# Fitting a minibinder to a SlyX homolog

Our target was a SlyX homolog from Rhizobiaceae, possibly a single domain of it: MVDSRAFKLKEGREREVDMTSETEKRIIALEETIAHQAKTIEELSDQLTEQWKVVEQTRAKLDRLTERFLSLEEQSLDAPAITRPPHY

Our starting point was this minibinder of 69 residues: MSPEEVAERLFRQPGVTAEQVVDVLAAAGYSLSEIIAGTLHFVLLEFEREQRKFERNVRAPLFGEPANQ

Predicted structure:
Amino acid sequence: MVDSRAFKLKEGREREVDMTSETEKRIIALEETIAHQAKTIEELSDQLTEQWKVVEQTRAKLDRLTERFLSLEEQSLDAPAITRPPHY
Amino acid sequence: MSPEEVAERLFRQPGVTAEQVVDVLAAAGYSLSEIIAGTLHFVLLEFEREQRKFERNVRAPLFGEPANQ
Repeated sequence: MVDSRAFKLKEGREREVDMTSETEKRIIALEETIAHQAKTIEELSDQLTEQWKVVEQTRAKLDRLTERFLSLEEQSLDAPAITRPPHY
Repeated sequence: MSPEEVAERLFRQPGVTAEQVVDVLAAAGYSLSEIIAGTLHFVLLEFEREQRKFERNVRAPLFGEPANQ
């Protein structure tokens, strides 16, 4: 005498548990993805800050070099033959 | 030798600054326009080095290398 009703209920419960287990596995995978994405966003934010510093440092360097070039140009215009007396 | 070639050689030496490039080119007798060209080329090389660090250390690991762009 075989109890087929108990067998069907057990099979149905196993399938329901499997679908619930798959949903739980999917949630865990999504949580891991979100955690990885949050870490990636943090790393990108840090790198954006570092790149901004590189840009600002380059701008400051170019400003100083511009002043240096203007000074060199002024020296060329303001450096007549002071160390060389005129000869006629 | 062009002022850019001088800048490239100086760039390979560690610790050289753009102000030192100005000094070297001026001492070598380059004109003002040549000093400007060489020194700005040096600054470009410094900036490109920083961009390669970004590409190698951040962009490539996070996004993969761009395919044939």

The site was a long helical stretch of the target, from Thr40 to Glu73. The binder's third helix ran along it, meeting nonpolar target residues such as Leu44, Val54, Leu65 and Phe69 as well as polar ones such as Gln47 and Lys61. Its second helix sat beside the target's Leu65 and Arg68.

All the structures and binding effects we will follow were predicted by computer, and none was measured. At each step, a script made a mutation in the best design so far, which I will call the parent sequence.

## 1. Lysine in place of Leu32

We begin on the binder's third helix, where Leu32 rested against the target's Leu72 and Glu73. With lysine in its place, predicted affinity decreased relative to the parent sequence, and the mutation was dropped.

The lysine kept both neighbours and reached the target's Ser76, while the binder's distant Val58 lost contact with the target's Gln47. No salt bridge to Glu73 appeared, so the charge probably offered little to make up for the loss of leucine's nonpolar surface.

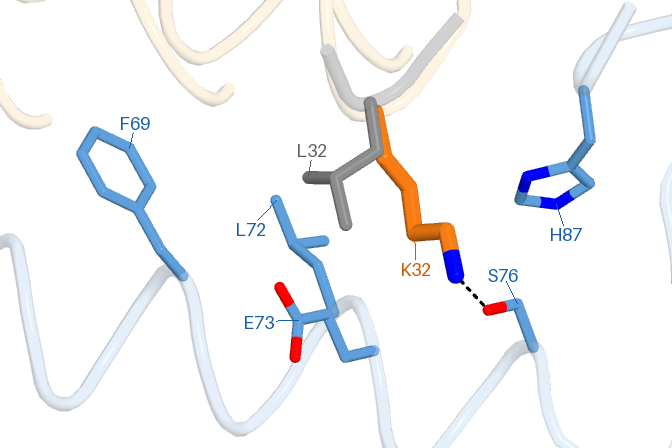
Lysine (orange) in place of the binder's Leu32 (gray), with target residues including Leu72, Glu73 and Ser76 in blue. Dashes in these pictures mark polar contacts in a single prediction; the text follows the consensus of the predictions, so the two can differ.

## 2. Serine in place of Ala18

On the binder's second helix, Ala18 touched the target's Leu65. In the variant with serine there, the binder's modelled hold on the target was essentially unchanged, and alanine stayed.

Serine touched the target's Lys61 as well as Leu65. It was apparently small enough to fit, though its hydroxyl found no hydrogen bond across the interface.

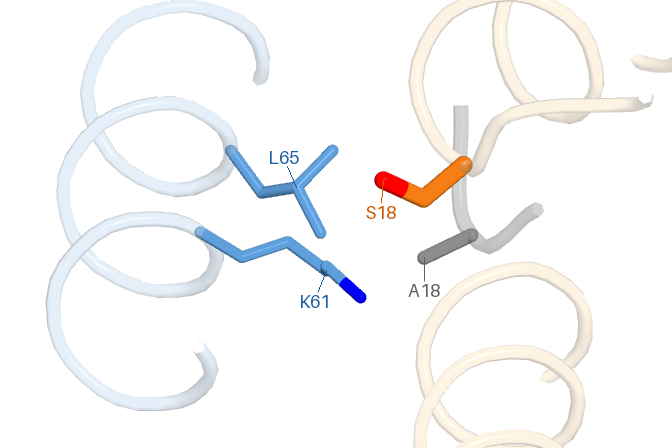
Serine in place of the binder's Ala18, beside the target's Lys61 and Leu65.

## 3. Isoleucine in place of Ala18

The same alanine, next to the target's Leu65, was then exchanged for isoleucine. Computed affinity stood far below that of the parent sequence, so alanine remained.

Isoleucine contacted the target's Lys61 and Leu65, and the binder's Ile35 picked up the target's Leu72. However, the binder's Glu19 lost its salt bridge to the target's Arg68, and the binder's Val43 left Lys61. Since serine had been tolerated, the likely trouble was branched bulk shifting the helices against the target.

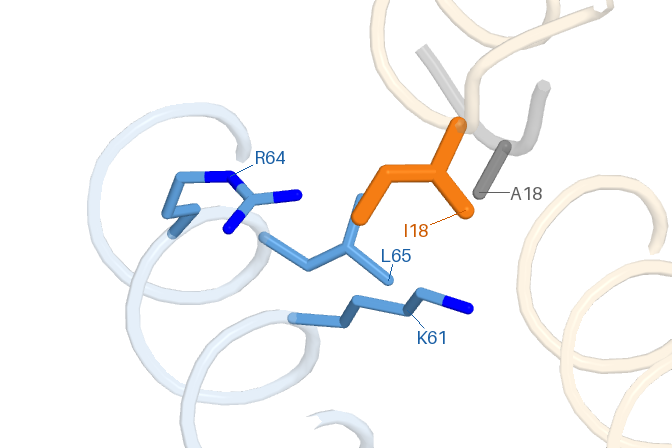
Isoleucine in place of the binder's Ala18, with the target's Lys61, Arg64 and Leu65.

## 4. Tryptophan in place of Thr39

Thr39, on the binder's third helix, nestled against the target's Leu65 and Phe69. The binder bearing tryptophan here was predicted to engage the target far less tightly than the parent sequence did, and was set aside.

The tryptophan could not be placed reliably, so I have no new contacts to describe. Its double ring may simply have been too large for a space that suited threonine.

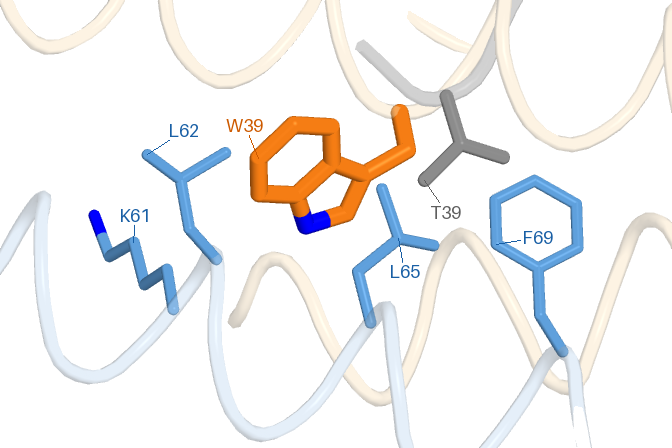
Tryptophan in place of the binder's Thr39, with the target's Lys61, Leu62, Leu65 and Phe69.

## 5. Tyrosine in place of Phe54

Farther along that helix, the binder's Phe54 lay against the target's Gln51. According to the structural model, tyrosine in its place left binding about the same, and phenylalanine was retained.

Tyrosine met both Gln47 and Gln51 of the target. The ring presumably did the same job as before, with the added hydroxyl easily accommodated among polar neighbours.

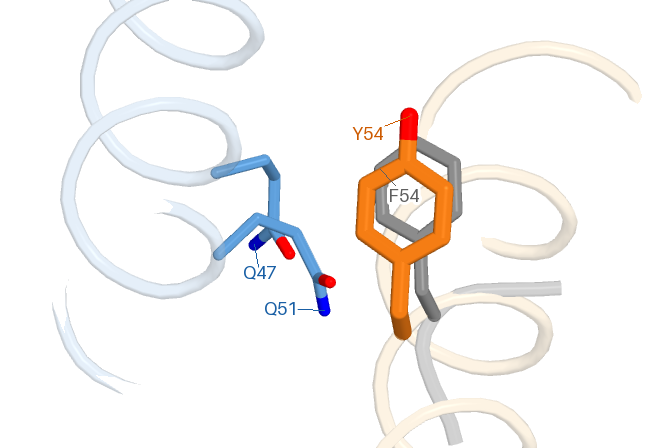
Tyrosine in place of the binder's Phe54, near the target's Gln47 and Gln51.

## 6. Threonine in place of Phe47

Midway along the third helix, the binder's Phe47 covered the target's Val54. With threonine substituted, expected affinity fell relative to the parent sequence, which kept its phenylalanine.

Threonine made no lasting contact with the target. The binder's Glu19 and Val43 also lost their links to the target's Arg68 and Lys61, and a hydrogen bond between the Gln51 residues of the two chains disappeared. That suggests the large ring helped seat the binder well beyond its own patch.

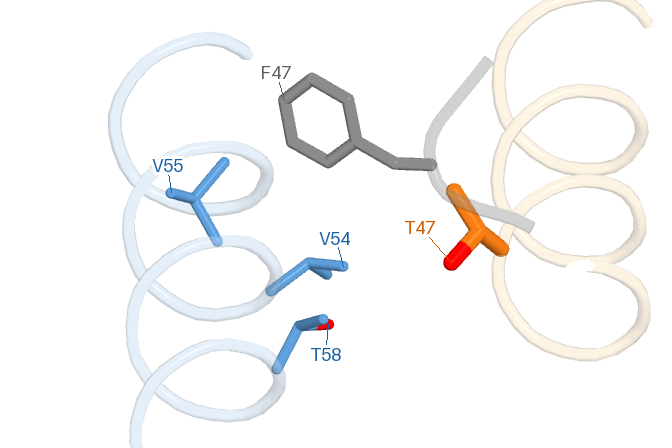
Threonine in place of the binder's Phe47, with the target's Val54, Val55 and Thr58.

## 7. Leucine in place of Val43

One helical turn back, the binder's Val43 leaned on the target's Lys61. In the leucine variant, the binder's predicted hold was much weaker, and valine stayed.

Leucine touched the target's Lys61 and Leu65, but the salt bridge from the binder's Glu19 to the target's Arg68 vanished, as did the hydrogen bond between the Gln51 residues. The longer side chain probably gained its extra neighbour by nudging the chains out of alignment.

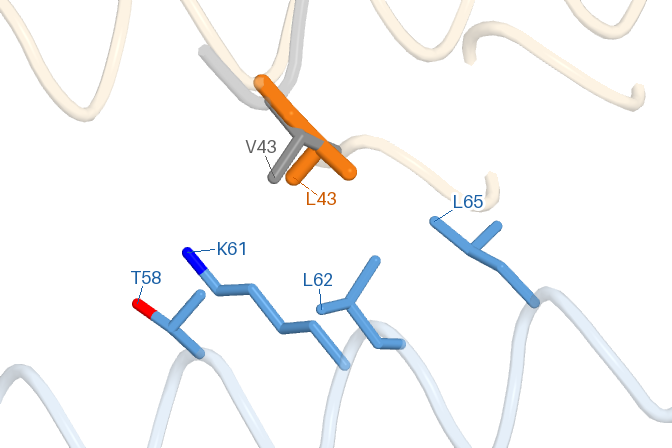
Leucine in place of the binder's Val43, among the target's Thr58, Lys61, Leu62 and Leu65.

## 8. Leucine in place of Val58

Toward the end of the third helix, the binder's Val58 touched the target's Gln47. Predicted affinity after the mutation to leucine stood above that of the parent sequence, and this variant became the new parent.

Leucine still touched Gln47, and the new contacts came from its neighbours. The binder's Asn57 settled against Gln47 too, and its Pro61 met the target's Glu43 and Leu44. Leucine favors helices more than valine does, so it may have steadied this segment against the target.

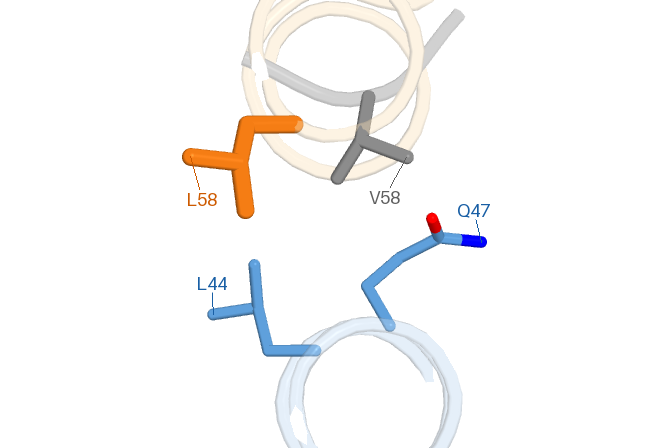
Leucine in place of the binder's Val58, beside the target's Leu44 and Gln47.

## 9. Glutamine in place of Glu19

Back on the second helix, the binder's Glu19 formed a salt bridge with the target's Arg68. The binder bearing glutamine was computed to engage the target about as tightly as the parent sequence did, and the mutation was not adopted.

Glutamine hydrogen-bonded to Arg68, with the backbone also taking part. Those neutral bonds seem to have compensated for the missing charge pair.

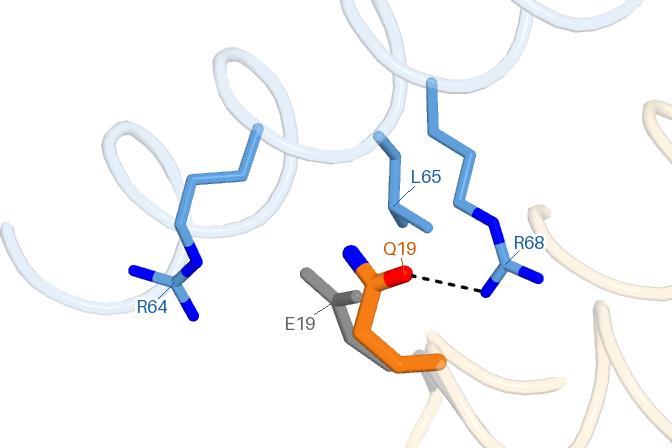
Glutamine in place of the binder's Glu19, with the target's Arg64, Leu65 and Arg68.

## 10. Arginine in place of Asn57

The binder's Asn57, on the third helix, both touched and hydrogen-bonded to the target's Gln47. In the model, arginine in its place left binding largely unaffected, so asparagine remained.

Arginine preserved both interactions with Gln47, although the binder's Pro61 slipped off the target's Glu43. A much longer polar side chain could apparently fill the same role.

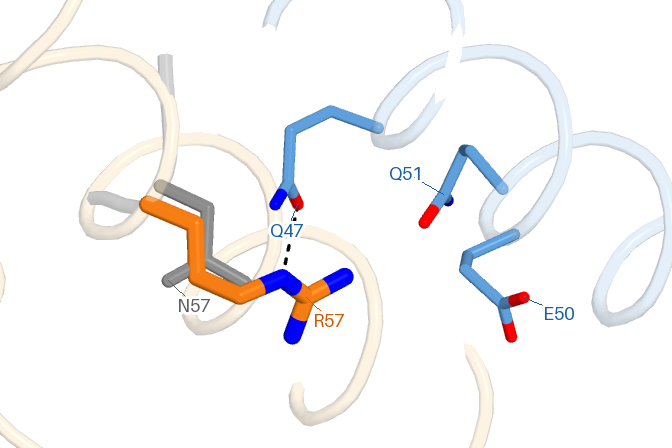
Arginine in place of the binder's Asn57, near the target's Gln47, Glu50 and Gln51.

## 11. Arginine in place of Glu46

In the middle of the third helix, the binder's Glu46 made a salt bridge with the target's Lys61. With arginine there, modelled affinity decreased sharply relative to the parent sequence, and glutamate was kept.

Arginine found no stable partner on the target. Reversing the charge removed an attraction to Lys61 and probably introduced repulsion as well.

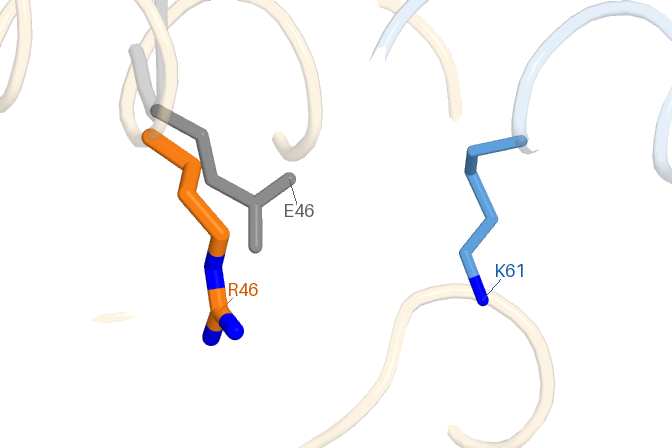
Arginine in place of the binder's Glu46, with the target's Lys61.

## 12. Phenylalanine in place of Asp23

On the second helix, the binder's Asp23 also made a salt bridge with the target's Arg68. In the phenylalanine variant, the binder's computed hold was far weaker, and the mutation was discarded.

The ring made no consistent contact with the target, and the binder's Glu19 lost its own bridge to Arg68. Aspartate may therefore have been holding the arginine where both acids could reach it.

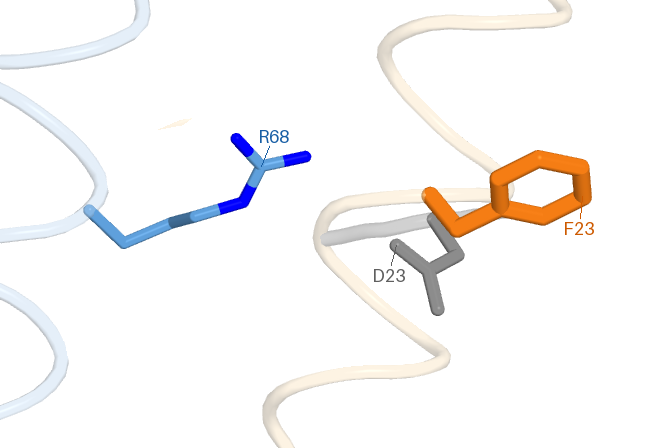
Phenylalanine in place of the binder's Asp23, with the target's Arg68.

## 13. Leucine in place of Asn57

This step returned to the binder's Asn57, which lay against the target's Gln47 and hydrogen-bonded to it. Expected affinity with leucine stood below that of the parent sequence, so asparagine stayed.

Leucine only grazed Gln47, and the binder's Pro61 left the target's Glu43. The arginine variant had lost that same proline contact without clear cost, which points to the weakened interaction with Gln47, including the missing hydrogen bond, as the likelier cause.

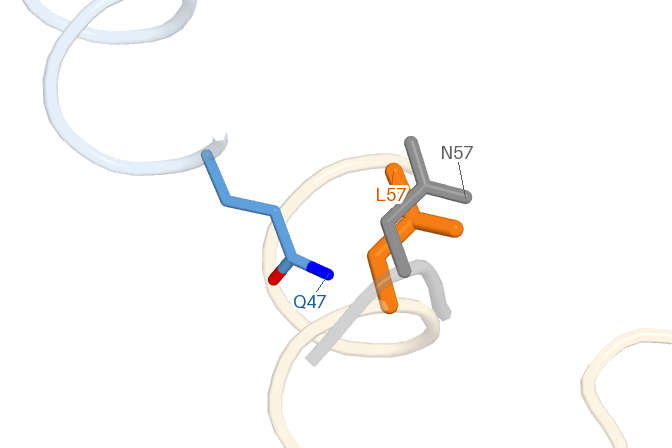
Leucine in place of the binder's Asn57, beside the target's Gln47.

## 14. Isoleucine in place of Val22

Val22, on the binder's second helix, rested on the target's Arg68. The binder bearing isoleucine was predicted to engage the target about as tightly as the parent sequence did, and valine was retained.

Isoleucine kept Arg68 and extended to the target's Phe69. There seemed to be room for an extra carbon, but little benefit from it.

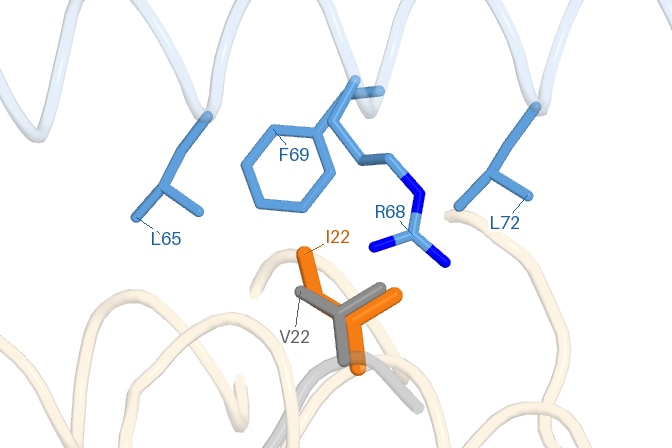
Isoleucine in place of the binder's Val22, with the target's Leu65, Arg68, Phe69 and Leu72.

## 15. Alanine in place of Val22

The same valine, against the target's Arg68, was next changed to alanine. According to the structural model, this decreased binding, and the parent sequence carried on unaltered.

Alanine scarcely reached the target's Arg68 and Phe69, while the binder's Glu19 traded its salt bridge to Arg68 for simple contact. Taken with the isoleucine result, this suggests that at least valine's bulk was needed to support the arginine.

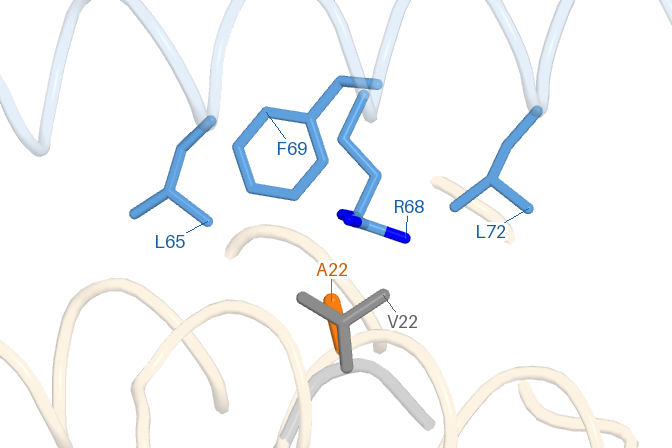
Alanine in place of the binder's Val22, with the target's Leu65, Arg68, Phe69 and Leu72.

## 16. Glutamate in place of Leu32

Here we revisit the binder's Leu32, which lay against the target's Leu72 and Glu73. With glutamate in its place, predicted affinity dropped relative to the parent sequence, and leucine stayed.

Glutamate kept both contacts and hydrogen-bonded to the backbone of Glu73, and the binder's Leu40 reached the target's Phe69. But the new negative charge sat close to that of Glu73, probably causing repulsion. Since lysine had also fared worse, the broader preference was likely for a nonpolar side chain.

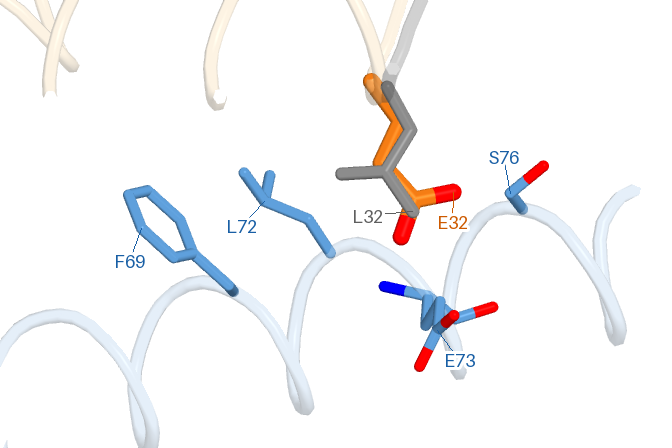
Glutamate in place of the binder's Leu32, near the target's Phe69, Leu72, Glu73 and Ser76.

## 17. Methionine in place of Thr39

The binder's Thr39, against the target's Leu65 and Phe69, was now exchanged for methionine. In this variant, the modelled hold on the target was much weaker, so threonine remained.

As with tryptophan, the placement was too uncertain for contacts to explain the result. Methionine is flexible but still longer than threonine, so both outcomes were consistent with a cramped position.

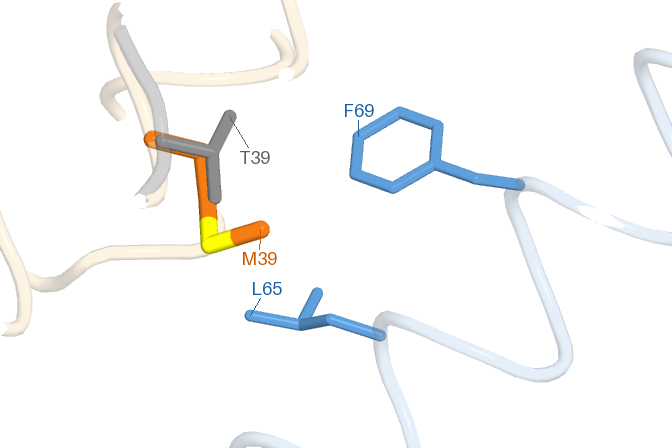
Methionine in place of the binder's Thr39, beside the target's Leu65 and Phe69.

## 18. Isoleucine in place of Pro61

Near the tip of the third helix, the binder's Pro61 touched the target's Glu43 and Leu44 and made a backbone hydrogen bond to its Thr40. Computed affinity with isoleucine stood above that of the parent sequence, and the mutation was carried forward alongside Leu58.

Isoleucine lay against Thr40, Glu43 and Leu44, without that hydrogen bond. Its larger nonpolar surface probably covered the patch better, and removing proline may also have eased strain in the helix.

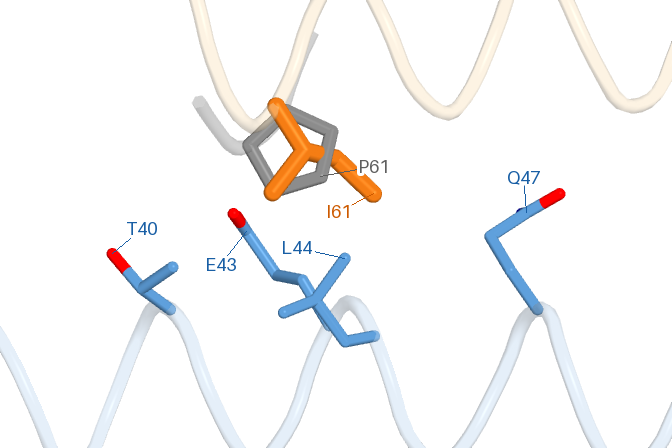
Isoleucine in place of the binder's Pro61, with the target's Thr40, Glu43, Leu44 and Gln47.

## 19. Glutamate in place of Ile61

The binder's new Ile61, against the target's Thr40, Glu43 and Leu44, was itself then mutated. The binder bearing glutamate was expected to engage the target less tightly than the parent sequence did, and isoleucine was kept.

Glutamate touched Glu43 and Leu44 but left Thr40. The binder's Asn57 lost its earlier hydrogen bond to the target's Gln47, and the binder's Leu62 came off Leu44. In exchange, the binder's Asn57 and Leu58 gained backbone hydrogen bonds to Gln47, and its Phe54 met the target's Leu48. Repulsion from nearby Glu43 and poorer nonpolar coverage plausibly outweighed those gains.

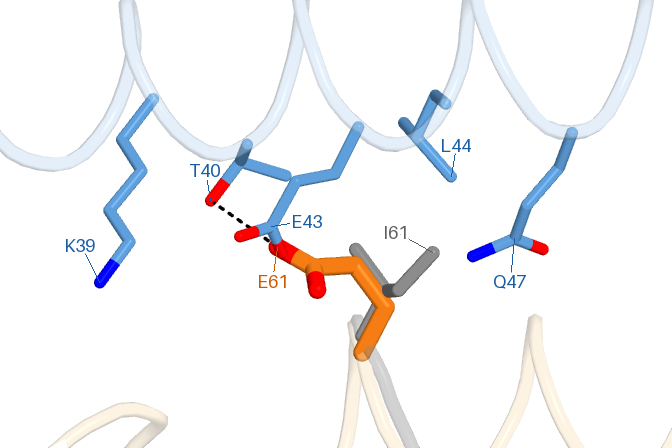
Glutamate in place of the binder's Ile61, among the target's Lys39, Thr40, Glu43, Leu44 and Gln47.

## What the predictions favored

The best design overall carried leucine in place of Val58 and isoleucine in place of Pro61: MSPEEVAERLFRQPGVTAEQVVDVLAAAGYSLSEIIAGTLHFVLLEFEREQRKFERNLRAILFGEPANQ

Its predicted binding was far better than that of the starting design, and its interface was modelled with confidence. Leu58 was no longer among the direct contacts, which fits an indirect role for that mutation.

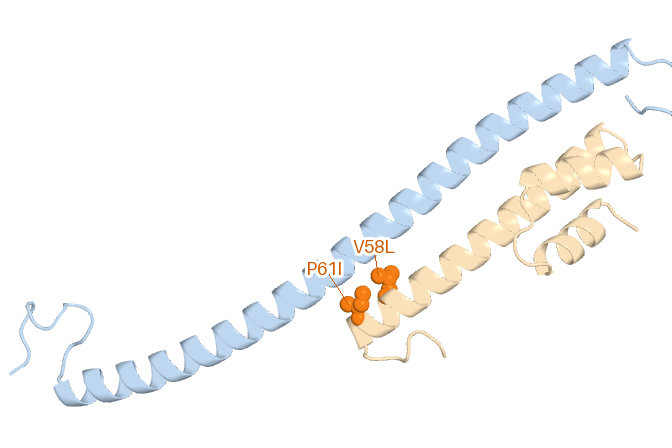
The whole final complex, with the target in pale blue, the binder in pale orange and the binder's changed side chains, Leu58 and Ile61, as orange spheres.

So what did this target want from a binder? The predictions favored acids facing its positive charges, with the binder's Glu46 at the target's Lys61 and the binder's Asp23 at the target's Arg68. Hydrogen-bonding side chains sufficed at binder positions 19 and 57.

Elsewhere on the binder, they favored a close match in size: a small residue at 18, valine or isoleucine at 22, threonine at 39 and valine at 43. Larger nonpolar groups suited other positions, namely leucine at 32 and 58, phenylalanine at 47 and isoleucine at 61, while either phenylalanine or tyrosine served at 54.

The changes to avoid in the binder, on these predictions, were extra bulk at 18, 39 or 43, smaller side chains at 22 or 47, a charge at 32, an acid at 61, and giving up the polar partnerships at 23, 46 or 57.